# Redesigning a nanobody against the ribonuclease VapC

The target was the ribonuclease VapC from Pseudomonadota: MVSGYLLDTNMLIAAIKGRSPVREKLETVDASQLLVSPIVLGELLTGVEKSQRRSSNRKRLLDVLTGLRMVDLQPEVAVLYGQVRAALESAGTPIGANDLWIAAHALSLEAVVVTDNEREFCRVSGLNVENWLV

The starting binder was a 121-residue nanobody: QVQLVESGGGLVQAGGSLRLSCAASGYTSSIAAVGWFRQAPGKEREGVAAMQLEVNLTLYADSVKGRFTISRDKGKNTVYLQMDSLKPEDTATYYCAAGVARRSYGSSIQWGQGTQVTVSS

In silico complex, binder last:
């Protein structure tokens, strides 16, 4: 089974907008490999609820949800979350709470995290990280 | 390849109801998400409802929330849009769409041919 790419919120927004080089990278991957975490959806929905163009952005979110594959958080993600959080706190290099869940989710899926926040995600041992904005 | 065929459109008076159907055929196991979209003359196509199949999530446009319901019949490879309390502003061509998992991102959505819904005042 082919490994996947778990996009963080900024990367997903860039993909939706068709920004280069994200657009070009998307042409090289199988759509079945493009995964969205419920954590990222929650961040997108937060942005929609806070937007001055709420109704318009909600309609755009419907496009996203029709075109991309959501993957659920299985219970084993919590095991990885605990391991990663403890290691990062012991090293004095914590990352944001949502980013921690995204990282644990990607580890559970053996997926690559696609993010422009390489500095924080690269702190996570065993996590493959790519940035499609560079 | 996935093929989508919509049905159930027609002419209805304001306040009435219609149920749209979207029958999927071909490589239907590759479908991860489905959605309903609509396009009125002179306007951009807009999303109405979306459903994720693997996580059982649905979302609606604000303009239809509480009036429209997306659902599916797993056994028939069919997705529905129940439209209640219809208004003249709901008049549009309605399209079924499916997110197909084994295509490039730029061509990940497969579209049906559309079915006309006309709501008279």
């Amino acid at each position: 089974m082919v490994s996947g790419y778990l996009l963080d919120t900024n990367m997903l927004i860039a993909a939706i907008k068709g920004r280069s080089p994200v657009r070009e990278k998307l042409e090289t991957v199988d759509a079945s490999q493009l995964l969205v975490s419920p954590i990222v959806l929650g961040e997108l929905l937060t942005g929609v609820e806070k937007s001055q163009r709420r109704s318009s952005n909600r309609k755009r979110l419907l496009d996203v949800l029709t075109g991309l594959r959501m993957v659920d958080l299985q219970p084993e993600v919590a095991v990885l979350y605990g391991q990663v959080r403890a290691a990062l706190e012991s090293a004095g290099t914590p990352i944001g709470a949502n980013d921690l869940w995204i990282a644990a989710h990607a580890l559970s899926l053996e997926a690559v995290v696609v993010t422009d926040n390489e500095r924080e995600f690269c702190r996570v041992s065993g996590l493959n990280v790519e940035n499609w904005l560079v | 390849q996935v093929q989508l065929v919509e049905s159930g459109g027609g002419l209805v008076q304001a306040g009435g109801s219609l149920r749209l159907s979207c029958a999927a055929s071909g490589y239907t196991s590759s479908i991860a998400a489905v959605g309903w979209f609509r396009q009125a003359p002179g306007k951009e196509r807009e999303g109405v409802a979306a459903m994720q199949l693997e996580v059982n999530l649905t979302l609606y446009a604000d303009s239809v929330k509480g009036r429209f319901t997306i659902s599916r019949d797993k056994g028939k490879n069919t997705v529905y849009l129940q439209m209640d309390s219809l208004k003249p502003e709901d008049t549009a061509t309605y399209y079924c769409a499916a997110g197909v998992a084994r295509r490039s991102y730029g061509s990940s959505i497969q579209w049906g041919q559309g079915t006309q819904v006309t709501v008279s005042s």

The site on VapC was largely helical, taking in the segment from Arg54 to Gly67, the loop that followed it, and a neighboring patch around Ala31. It mixed leucines and exposed backbone with charged side chains. The starting nanobody met it with all three CDR loops and part of its framework. CDR2 lay against the target's Leu62, Leu65 and Met70, while the framework's Glu46 and Asp62 formed salt bridges with the target's Lys59 and Arg58.

Every structure and binding outcome here came from a computer model, with nothing measured. Each variant made one swap in the running best and was compared with it. Residues are numbered sequentially along each chain, without an antibody numbering scheme.

## Leu57Phe

Swapping Leu57 in CDR2 for phenylalanine was predicted to leave binding about the same. The leucine had rested on the target's Leu65, and the larger ring also reached Leu41 and Met70. Both side chains suited this greasy patch, and the extra reach brought no evident benefit, so the starting design remained the running best.

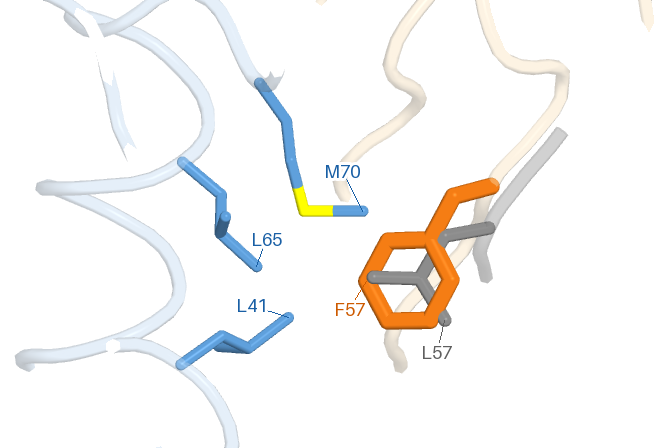
Leu57Phe beside the target's Leu41, Leu65 and Met70, with the old side chain in gray, the new one in orange and target residues in blue. These views use one predicted model apiece and draw its polar contacts as dashes; the description keeps to bonds found in a majority of the models.

## Arg102Gly

In CDR3, Arg102Gly was predicted to improve binding. The arginine had only grazed the target's Asp30, whereas the glycine hydrogen-bonded to it through its own backbone. Elsewhere, the nanobody's Ser104 gained contact with the target's Glu27 and its Val55 with Val71, although its Ala32 slipped away from Arg69.

An arginine near an aspartate looks attractive, but this pair had formed no salt bridge. Glycine allows backbone angles that other residues resist, which may have let the loop settle closer. This variant became the running best.

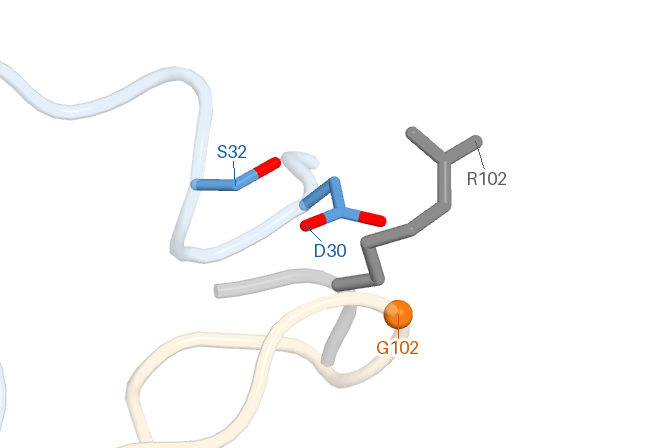
Arg102Gly with the target's Asp30 and Ser32.

## Arg103Gly

The same swap one position along, Arg103Gly, was computed to be unfavorable. Arginine and glycine both made a backbone-to-backbone hydrogen bond with the target's Ala31, so the contacts did not explain the loss. Arg103 stayed.

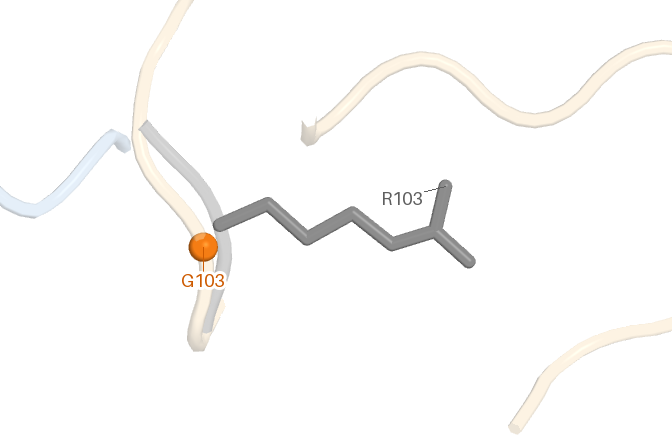
Arg103Gly, with no target residue near enough to be drawn.

## Tyr105Phe

Tyr105Phe, also in CDR3, made no appreciable difference to predicted binding. The phenylalanine kept the tyrosine's packing against the target's Leu26, Leu34 and Leu68 but lost touch with Gly67, while the nanobody's Ala50 picked up contact with the target's Leu62. The ring seemed to do the work among these leucines, with the hydroxyl dispensable. The running best kept its tyrosine.

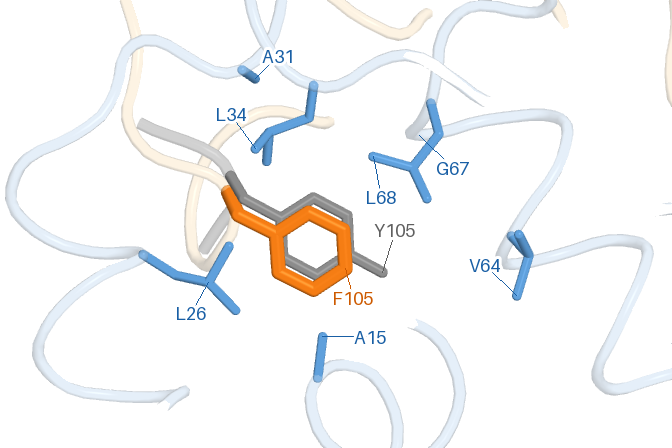
Tyr105Phe among target residues including Leu26, Leu34, Gly67 and Leu68.

## Gly106Ser

Replacing Gly106 in CDR3 with serine was computed to be favorable. The glycine had made no lasting contact, but the serine hydrogen-bonded to the target's Glu27. The nanobody's Ser104 also gained a hydrogen bond to that glutamate, and its Ile109 came to rest on the target's Thr66.

A hydroxyl is a natural partner for a carboxylate, though the benefit may have come more generally from having a side chain here to touch the target and steady the loop. The swap was carried forward.

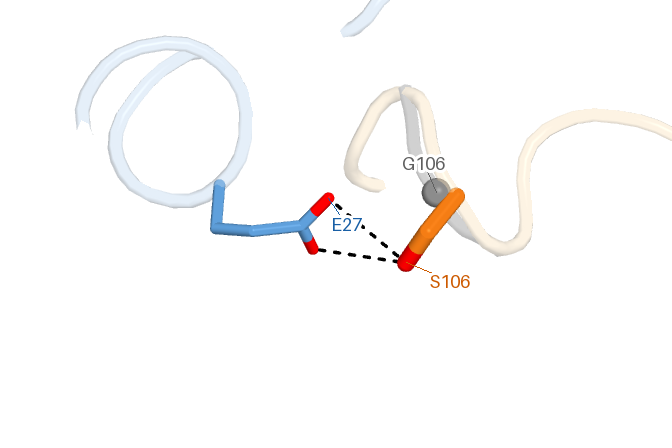
Gly106Ser next to the target's Glu27.

## Ala32Phe

In CDR1, Ala32Phe was predicted to improve binding. The alanine had been left just brushing the target's Arg69. The phenylalanine spread across the target's Ser32, Gly67, Leu68 and Arg69, apparently covering a surface that a methyl group was too small to fill. A flat ring can lie well against both exposed backbone and the long stem of an arginine. Phe32 joined Gly102 and Ser106 in the running best.

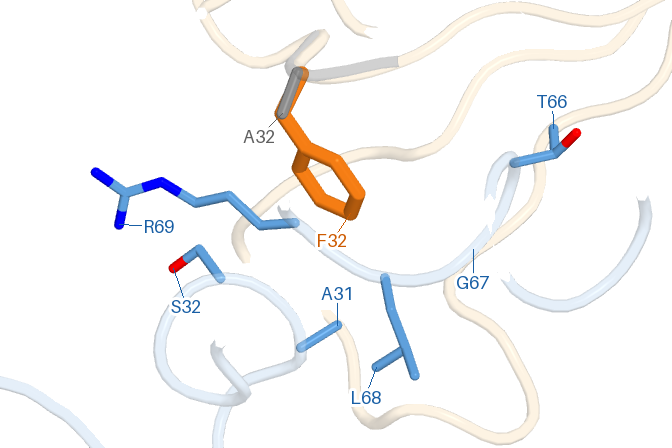
Ala32Phe against target residues including Ser32, Gly67, Leu68 and Arg69.

## Gln52Asp

Gln52Asp, in CDR2, was predicted to impair binding. The glutamine had hydrogen-bonded to the backbone of the target's Leu65, Leu68 and Met70. The aspartate kept the bond and packing with Met70 but lost the bonds to both leucines.

Backbone carbonyls are often left exposed where a helix ends. Glutamine's amide can donate hydrogen bonds to them, which a shorter, negatively charged aspartate cannot. That probably accounted for the loss, and Gln52 was retained.

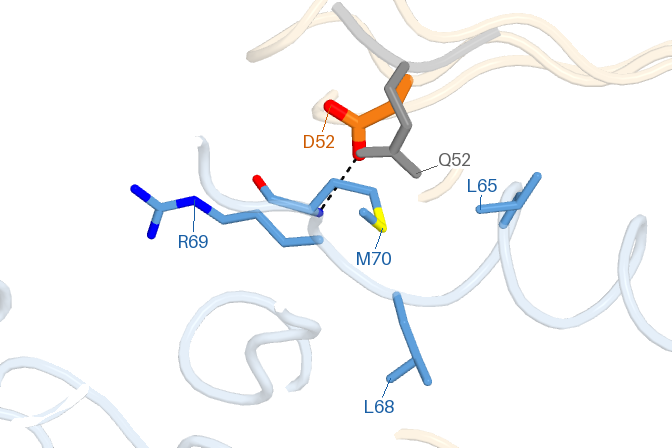
Gln52Asp near the target's Leu65, Leu68, Arg69 and Met70.

## Ser104Arg

Predicted binding held steady with Ser104Arg in CDR3. The serine had packed against the target's Glu27 and hydrogen-bonded to it. The arginine packed against Glu27 and Val29 and bonded to their backbones, without forming a salt bridge. One set of polar contacts seemed to have been traded for another of similar worth, and the serine stayed.

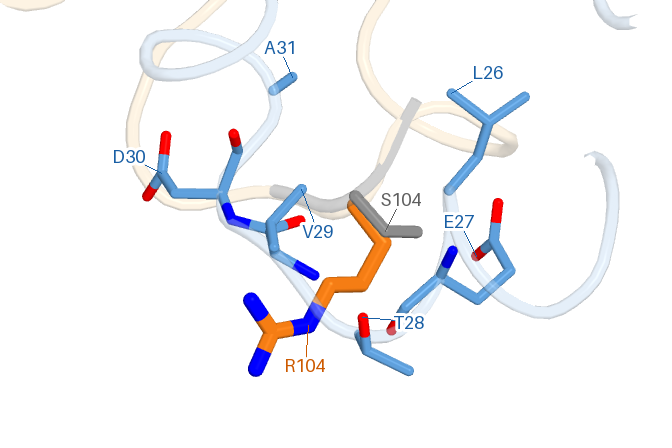
Ser104Arg along the target's stretch from Leu26 to Ala31, including Glu27 and Val29.

## Glu54Gln

Glu54Gln in CDR2 was computed to be roughly neutral. The glutamate's salt bridge with the target's Arg69 became a hydrogen bond, and the packing against that arginine survived. The nanobody's Ala50 also gained contact with the target's Leu62. A polar partner of the same length was apparently enough, even without the charge. The running best was unchanged.

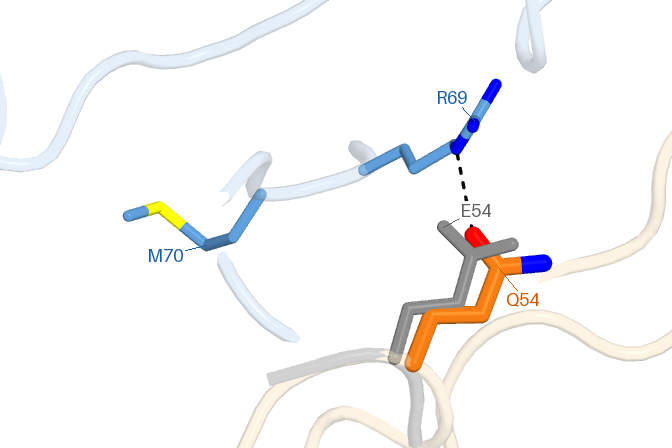
Glu54Gln beside the target's Arg69 and Met70.

## Ser106Lys

With Ser106Lys, binding was predicted to stay much as it was. In place of the serine's hydrogen bond, the lysine packed against the target's Glu27 and bonded to it through its own backbone. It also brought a positive charge close to the target's Arg23, which may have offset any benefit from the added packing. Ser106 remained.

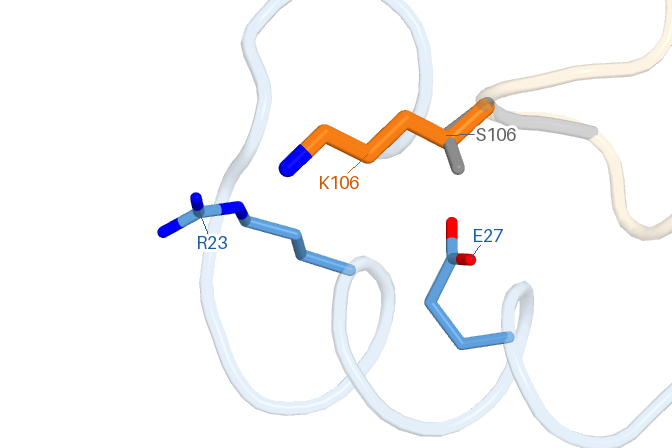
Ser106Lys with the target's Arg23 and Glu27.

## Arg103Gly in a new background

Arg103Gly was tried again, now alongside Ser106 and Phe32, and had little computed effect on binding. The backbone bond with the target's Ala31 persisted, and this time the glycine's backbone also bonded to Asp30. That bond, or the added support from Ser106 and Phe32, may have absorbed the earlier penalty. The cost of a swap could evidently depend on the rest of the design. With nothing gained, Arg103 was kept.

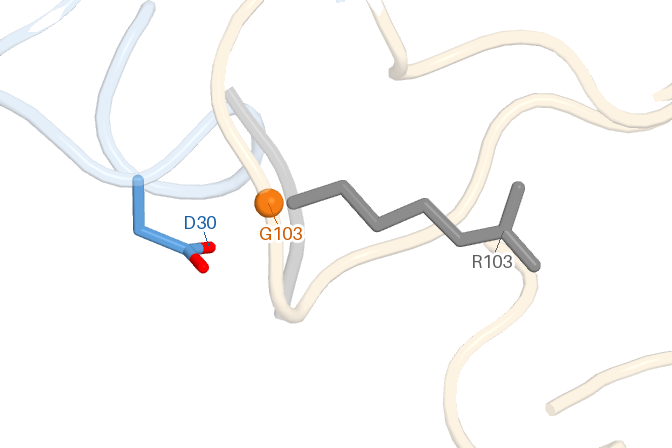
Arg103Gly near the target's Asp30.

## Phe32Asp

Turning the nanobody's Phe32 into aspartate was computed to be unfavorable. The ring's contacts with the target's Gly67, Leu68 and Arg69 disappeared, leaving only a glancing touch on the target's Ser32. The nanobody's Glu54 also lost its packing and salt bridge with Arg69.

Despite its charge, the aspartate did not pair with that arginine. The result suggested that this spot called for broad packing, and that the ring may have helped hold Arg69 in place. The swap was dropped.

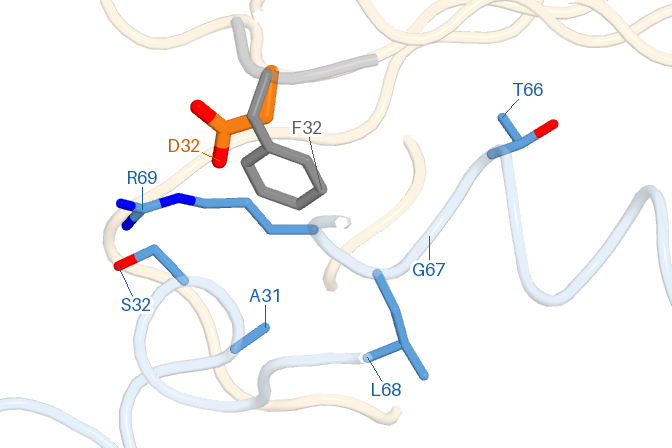
Phe32Asp facing target residues including Ser32, Gly67, Leu68 and Arg69.

## Phe32Tyr

Phe32Tyr neither improved nor impaired predicted binding. The tyrosine preserved the packing on the target's Ser32, Gly67, Leu68 and Arg69 and added a hydrogen bond to the Gly67 backbone. Such a bond can be worth little when it replaces one with water, and the shared ring seemed to be what mattered. The running best kept phenylalanine.

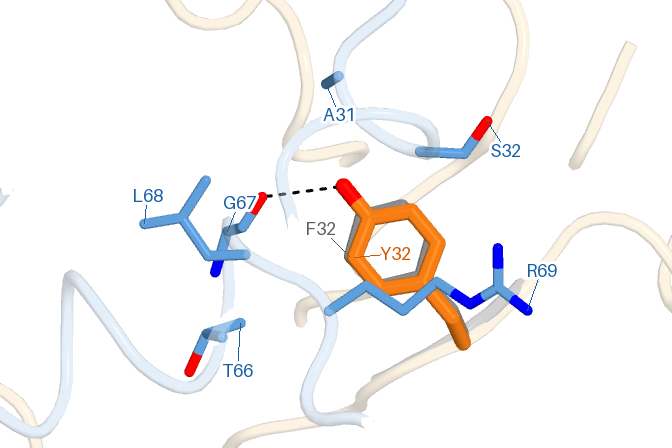
Phe32Tyr over target residues including Ser32, Gly67, Leu68 and Arg69.

## Ser106His

Ser106His was predicted to bind about as well as the running best. The histidine gave up the hydrogen bond to the target's Glu27 and leaned on Arg23 and Leu26 instead. That bond was therefore replaceable in the model: serine, lysine and histidine each engaged this helix differently, with similar results. Serine stayed in place.

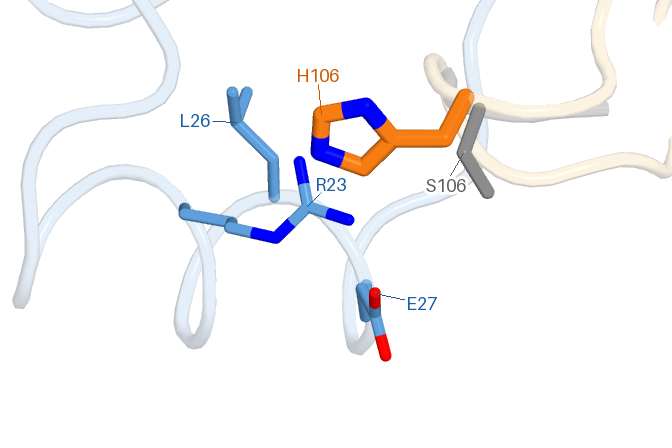
Ser106His beside the target's Arg23, Leu26 and Glu27.

## Leu57Ile

The computed effect of Leu57Ile was negligible. In the running best, the nanobody's leucine now touched the target's Leu41, Leu65 and Met70, and the isoleucine kept Leu41 and Met70 while losing Leu65. As with phenylalanine, the patch appeared to accept a hydrophobic side chain of a different shape. Leu57 was retained.

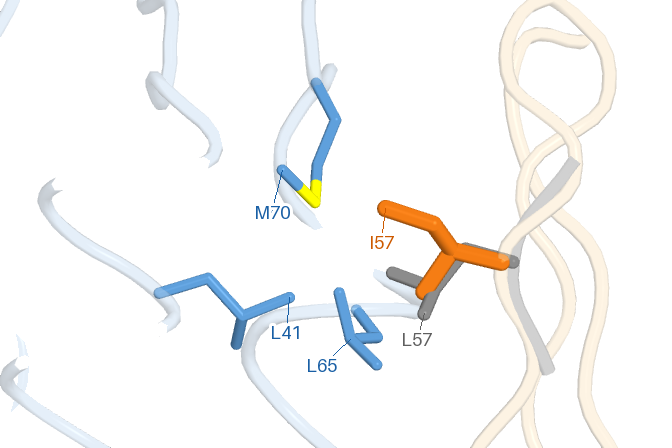
Leu57Ile with the target's Leu41, Leu65 and Met70.

## The final design

The best design overall combined Ala32Phe, Arg102Gly and Gly106Ser: QVQLVESGGGLVQAGGSLRLSCAASGYTSSIFAVGWFRQAPGKEREGVAAMQLEVNLTLYADSVKGRFTISRDKGKNTVYLQMDSLKPEDTATYYCAAGVAGRSYSSSIQWGQGTQVTVSS

It was predicted to bind far better than the starting nanobody, and its interface was modelled with confidence.

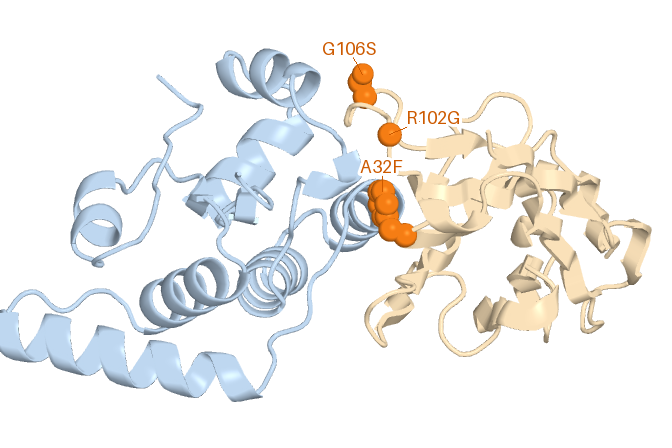
The whole final complex, with VapC in pale blue, the nanobody in pale orange and the side chains that differ from the start as orange spheres.

## What this target wants

The predictions favor an aromatic ring at nanobody position 32, either phenylalanine or tyrosine, covering the target's Gly67 to Arg69. They favor glutamine at 52, where its amide can bond to the backbone around the end of the target's helix. In CDR3, they favor glycine over arginine at 102, letting the backbone meet the target's Asp30, and a side chain rather than glycine at 106, where serine, lysine and histidine did about equally well.

Other nanobody positions offered some freedom. The target's hydrophobic patches accepted leucine, isoleucine or phenylalanine at 57 and either tyrosine or phenylalanine at 105. Glutamate or glutamine at 54 served the target's Arg69, and serine or arginine at 104 served its Glu27. The nanobody's Phe37 and Leu59 packed on the helix leading to Gly67, and its Glu46 and Asp62 supplied salt bridges, but these were never varied, so their importance remains untested.

The predictions argue against aspartate at 32 or 52, and for caution with glycine at 103, which was unfavorable in one background and neutral in another. Nearby opposite charges were a poor guide to predicted binding, and extra contacts often changed nothing. The modelled gains came from filling an underused surface with a ring and adjusting how CDR3 met the target.